Mutating a minibinder against CutA

The target is the divalent-cation tolerance protein CutA from Alteromonadaceae. Its binding site spans two helices, the loop following one of them, and neighbouring strands.

Target sequence: MTDICIVHCTTDSQENAEVIATQLIEQRLAACVQIVPGITSVYRWDNKLAQDQEWLLLIKTHRQLLDRAEQLVNALHSYDVPQWVVVAAETVSPAYGTWVEQELNIEKRN

Starting minibinder, 66 residues: GNESNHPFAVDGKYAEEIRELKAQARRIVVILIRQPDLSGRARRMLERRLAALLARARELQALDAQ

Co-folded model of the target and the binder:
Amino acid sequence: MTDICIVHCTTDSQENAEVIATQLIEQRLAACVQIVPGITSVYRWDNKLAQDQEWLLLIKTHRQLLDRAEQLVNALHSYDVPQWVVVAAETVSPAYGTWVEQELNIEKRN
Amino acid sequence: GNESNHPFAVDGKYAEEIRELKAQARRIVVILIRQPDLSGRARRMLERRLAALLARARELQALDAQ
């Protein structure tokens, strides 16, 4: 298990996805954010079937930064309670892991 | 009423002020993305305002969570 995490988060517009992604990168709280347009979310709400068109954010970050990243996303997100689901990467290739940690200014210890 | 377009709406004491602060923050970020020719002074001013808005929104969210 690595300390690298992928966070799944959804939003209701391309513009909000870009606002969130850009600020995560600018503040070095994510190394990369993939924006996937055109997803359909199907769920039950008020005991009725609901369906929304959304954008999926795949946020590549580090366990140490999760709380700060979530705070930033909550402050920029169009929803009151956005989806925030963290998945730990089982493994990453060494070059990729090094790049992620460098972009996030993760301190290495001896 | 609540203006959220998502099923989970928050009704905390500061919910409307938080939504307003977040909307202002998002507008600033849109300007920063779409106007790469901003002077360094103008960009820094917007970034300082953005930081203040985000800090205030975070403070109010913490108050509503208690």

The binder meets this site with an N-terminal loop and two helices. Every structure and binding outcome described here is computed, not measured. Each mutant is compared with the parent sequence, meaning the best design so far.

1. What happens on changing binder lysine 22 to serine? In helix 1, Lys22 rests against target Ala75 and hydrogen-bonds to the backbone of Asn74, His77 and Tyr79. Prediction: The mutation is predicted to destabilize the complex greatly, and no reliable binding pose emerges. Serine probably lacks the reach and charge to engage the backbone where the target helix ends.

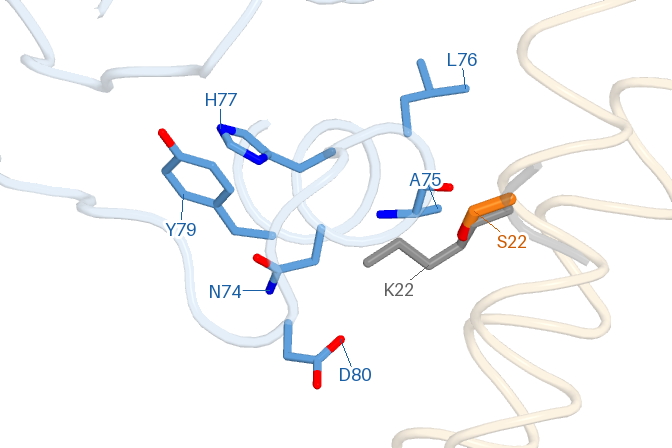
Binder lysine 22 (gray) to serine (orange), overlaid on the parent pose, with target Asn74, Ala75, Leu76, His77, Tyr79 and Asp80 in blue. In every panel, a dashed line is a polar contact in that particular model; the description keeps to bonds found in a majority of the models.

2. What follows from changing binder serine 4 to lysine? Ser4 lies in the loop and makes no steady target contact. Prediction: The mutant ranks about the same. Lys4 finds no lasting partner either. Binder Lys22 loses its hydrogen bonds to target His77 and Tyr79, apparently at little cost.

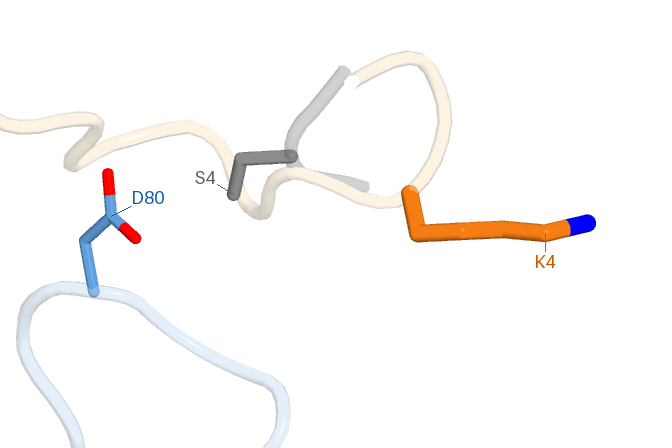
Binder serine 4 to lysine, with target Asp80.

3. How does changing binder arginine 58 to leucine affect binding? Arg58, in helix 2, lies against target Gln71. Prediction: Predicted affinity is essentially unchanged. Leu58 keeps the contact, suggesting that it needs no positive charge.

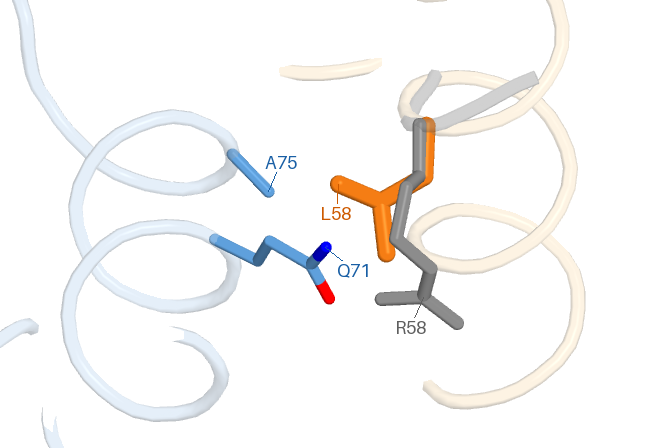
Binder arginine 58 to leucine, with target Gln71 and Ala75.

4. What does changing binder phenylalanine 8 to tyrosine do? This loop residue packs against target Val81. Prediction: The mutant ranks about level with the parent sequence. Tyr8 still meets Val81, so there seems to be room for the added hydroxyl.

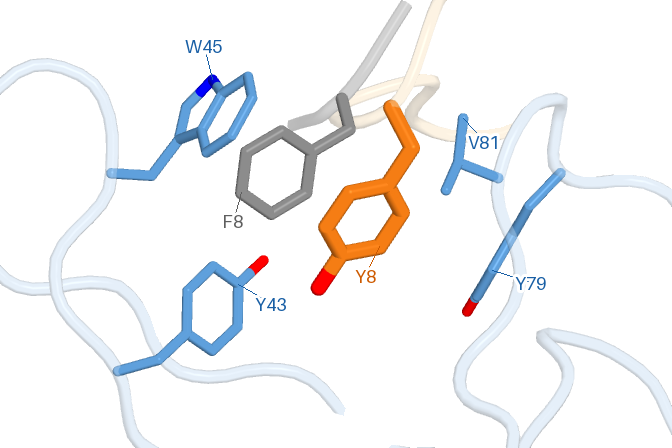
Binder phenylalanine 8 to tyrosine, with target Tyr43, Trp45, Tyr79 and Val81.

5. What comes of changing binder arginine 26 to tryptophan? From helix 1, Arg26 contacts target Leu76 and hydrogen-bonds to the His77 backbone. Prediction: Predicted affinity is far lower, and the binder cannot be placed with confidence. A bulky, rigid ring probably cannot reproduce arginine's combination of flexible packing and a hydrogen-bonding tip.

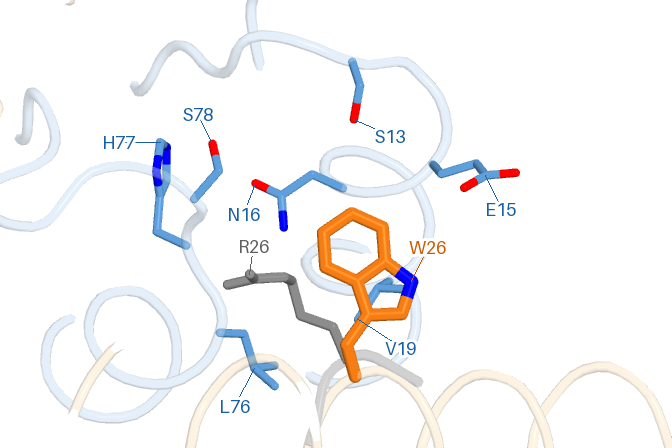
Binder arginine 26 to tryptophan, with target Ser13, Glu15, Asn16, Val19, Leu76, His77 and Ser78.

6. What is the effect of changing binder serine 4 to histidine? The loop serine has no consistent partner on the target. Prediction: Predicted binding stays much the same. His4 also remains free, as expected of a position outside the interface.

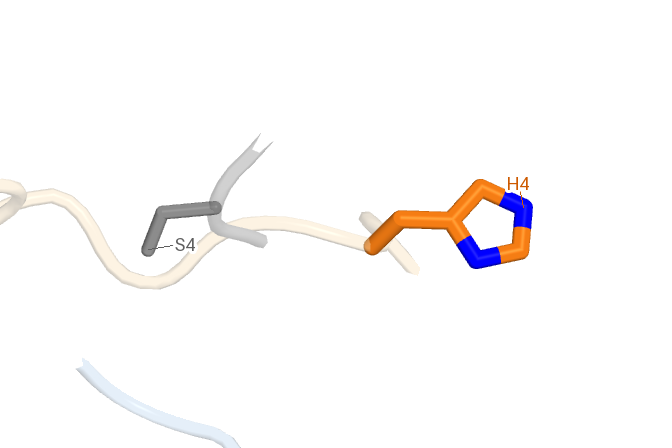
Binder serine 4 to histidine, with the parent overlaid on the new pose and no target residue near enough to draw.

7. What happens on changing binder valine 29 to lysine? Val29, in helix 1, nestles against target Val19 and Gln23. Prediction: The mutant ranks far lower and has no dependable pose. A long, charged side chain is probably a poor fit where a compact, nonpolar one covers the target helix.

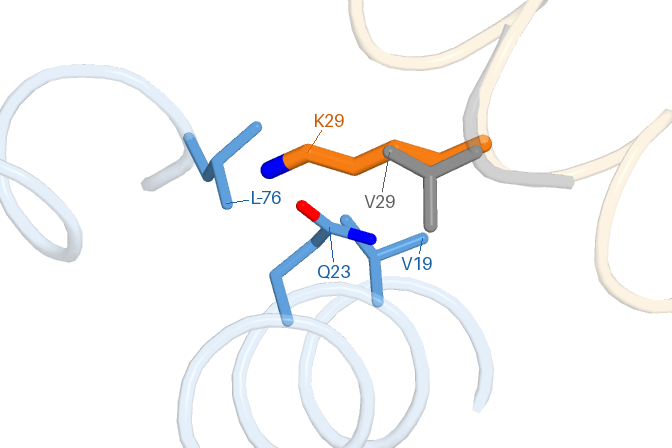
Binder valine 29 to lysine, overlaid on the parent pose, with target Val19, Gln23 and Leu76.

8. How does changing binder arginine 58 to lysine turn out? The helix 2 arginine packs against target Gln71. Prediction: The modelled complex is about as stable as before. Lys58 hydrogen-bonds to Gln71, while binder Lys22 loses its bonds to the backbone of target His77 and Tyr79. These changes may offset each other or simply matter little.

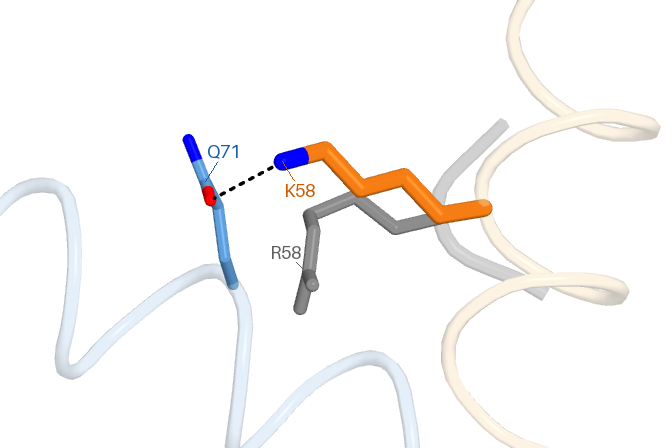
Binder arginine 58 to lysine, with target Gln71.

9. What does changing binder arginine 34 to lysine do? Arg34, in helix 1, forms a salt bridge with target Glu15. Prediction: There is little change in predicted affinity. Lys34 only grazes Glu15, suggesting that the bridge is dispensable, at least while the positive charge remains.

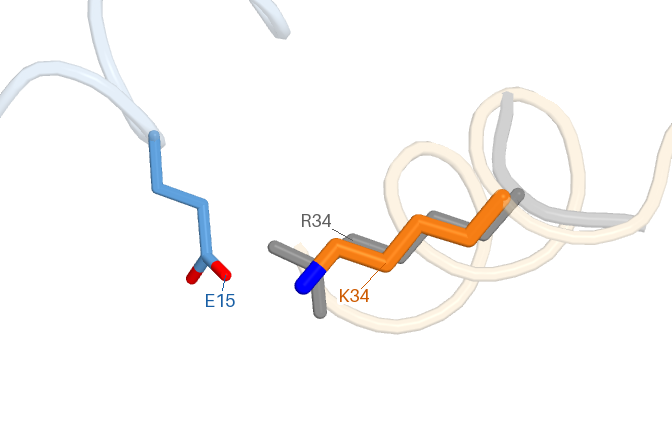
Binder arginine 34 to lysine, with target Glu15.

10. What follows from changing binder isoleucine 33 to serine? Ile33, in helix 1, rests on target Thr22. Prediction: The mutation is predicted to diminish binding. Ser33 holds no steady contact, probably because it is too small and polar to replace the isoleucine's packing.

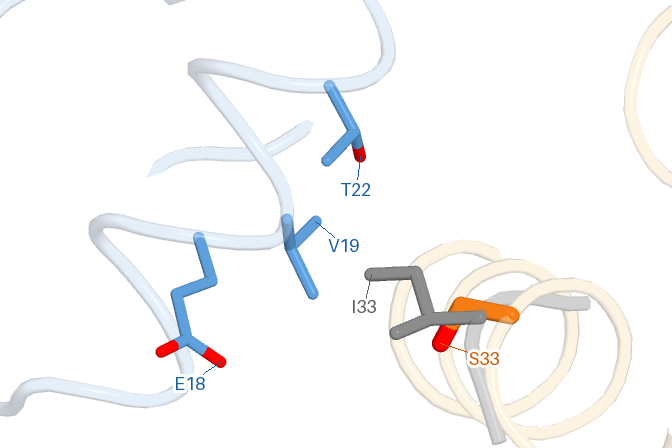
Binder isoleucine 33 to serine, with target Glu18, Val19 and Thr22.

11. What about changing binder isoleucine 33 to phenylalanine? Here an aromatic ring replaces the branched side chain that meets target Thr22. Prediction: This mutant ranks lower than the parent sequence. Phe33 still packs against Thr22, so the contacts alone do not explain the loss. Its flat shape may fit less well.

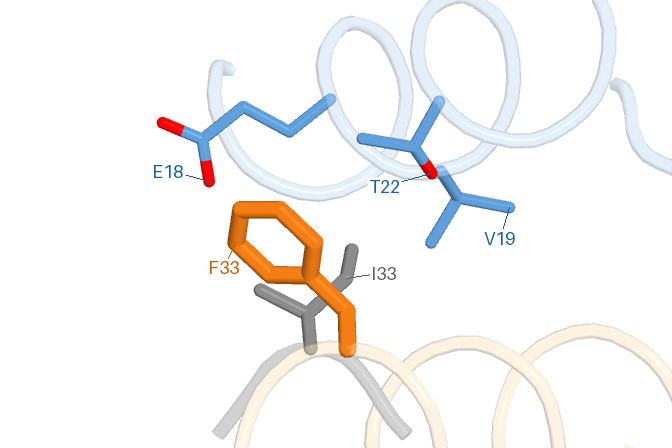
Binder isoleucine 33 to phenylalanine, with target Glu18, Val19 and Thr22.

12. How does changing binder histidine 6 to serine affect the complex? His6, in the loop, just brushes target Val81. Prediction: The ranking hardly moves. Ser6 settles against target Tyr79, so a ring seems unnecessary here.

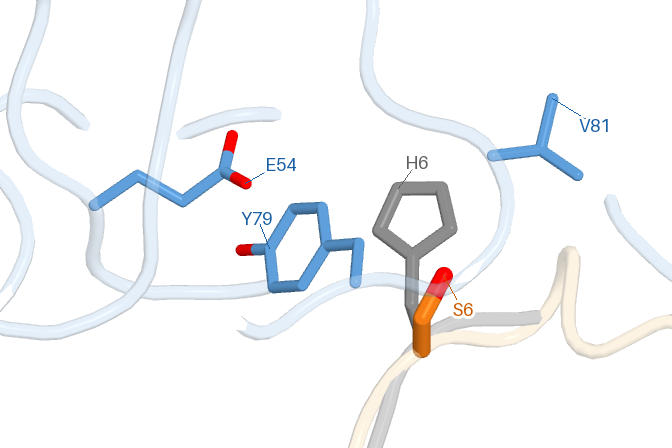
Binder histidine 6 to serine, with target Glu54, Tyr79 and Val81.

13. What comes of changing binder alanine 9 to leucine? This loop residue makes only glancing contact with target Asp80. Prediction: Predicted affinity is about the same. Leu9 touches Asp80 just as lightly, and its extra nonpolar surface apparently goes unused.

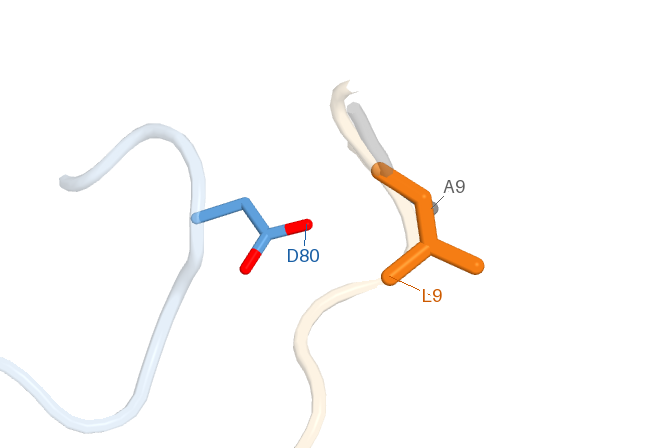
Binder alanine 9 to leucine, with target Asp80.

14. What is the effect of changing binder arginine 58 to proline? Arg58 contacts target Gln71 from helix 2. Prediction: The mutation is predicted to stabilize the complex, and this mutant replaces the starting design as the parent sequence. Pro58 keeps the Gln71 contact, and binder Leu54 gains packing against target Leu72. Proline restricts the backbone and often bends helices. Since leucine and lysine make little difference here, a small adjustment of helix 2 is a plausible cause.

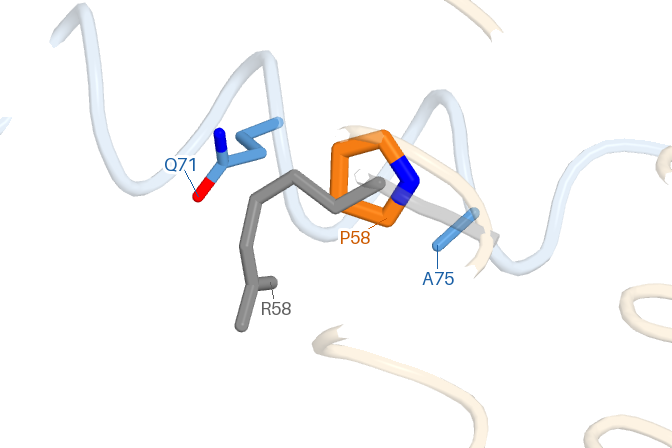
Binder arginine 58 to proline, with target Gln71 and Ala75.

15. What happens on changing binder phenylalanine 8 to histidine? In the loop, Phe8 lies against target Val81. Prediction: The mutation is predicted to diminish binding sharply, leaving the pose uncertain. Because tyrosine is tolerated, the position probably needs a larger, more hydrophobic ring than histidine offers.

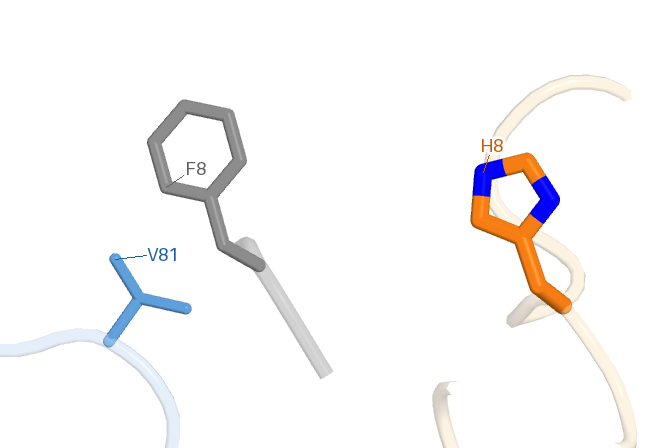
Binder phenylalanine 8 to histidine, overlaid on the parent pose, with target Val81.

16. What does changing binder histidine 6 to glutamate do? In the current parent sequence, this loop histidine rests on target Tyr79. Prediction: Predicted affinity is much lower, with no trustworthy pose. Serine is tolerated here in the earlier parent, which points to charge more than loss of the ring. Nearby acidic target residues such as Asp12 may repel glutamate.

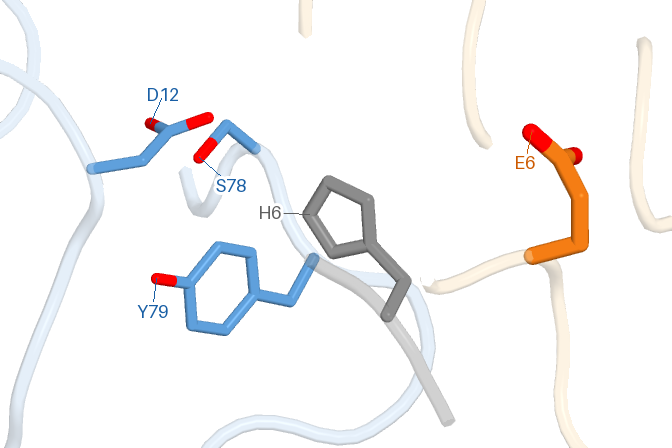
Binder histidine 6 to glutamate, overlaid on the parent pose, with target Asp12, Ser78 and Tyr79.

17. What follows from changing binder alanine 57 to valine? Ala57, in helix 2, scarcely reaches target Ala75. Prediction: The mutation is predicted to boost binding and is carried forward. Val57 packs against Ala75, and binder Gln61 gains contact with target Asn74. The added methyl groups probably fill a small gap between the helices.

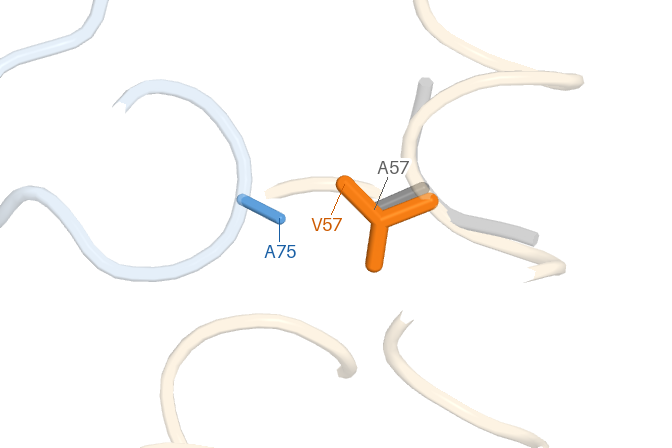
Binder alanine 57 to valine, with target Ala75.

The best design combines alanine 57 to valine with arginine 58 to proline, and it ranks far higher than the starting design.

Final sequence: GNESNHPFAVDGKYAEEIRELKAQARRIVVILIRQPDLSGRARRMLERRLAALLARVPELQALDAQ

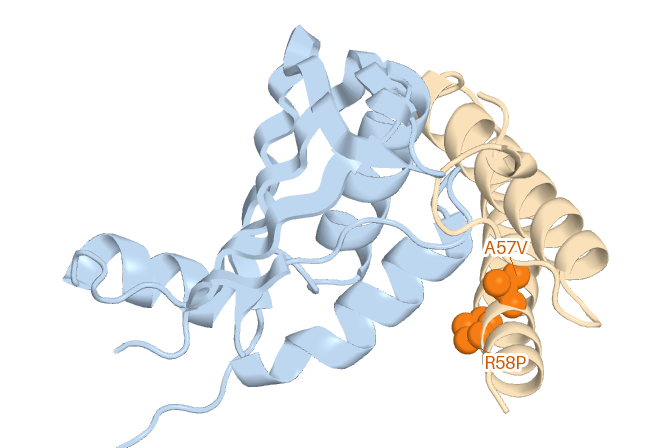
The final complex, with the target pale blue, the binder pale orange, and the mutated binder side chains Val57 and Pro58 as orange spheres.

The predictions favor a binder whose helix 1 offers long, positive hydrogen-bond donors, Lys22 and Arg26, to the target backbone around His77. Further along, they favor branched, nonpolar side chains: Val29 against target Val19 and Gln23, and Ile33 against target Thr22. Binder position 34 accepts arginine or lysine. In helix 2, the favored pairing is Val57 against target Ala75 and Pro58 against target Gln71, with binder Leu54 reaching target Leu72 and Leu76.

In the binder's loop, the predictions favor phenylalanine or tyrosine at position 8, against target Val81, and allow histidine or serine at position 6. Positions 4 and 9 gain nothing from the mutations tried. Binder Pro7 meets target Tyr43 and Trp45, and binder Val10 and Arg19 engage target Asp80, though no mutant tests these contacts.

To preserve predicted binding, avoid glutamate at binder position 6, histidine at 8, serine at 22, tryptophan at 26, lysine at 29, and serine or phenylalanine at 33.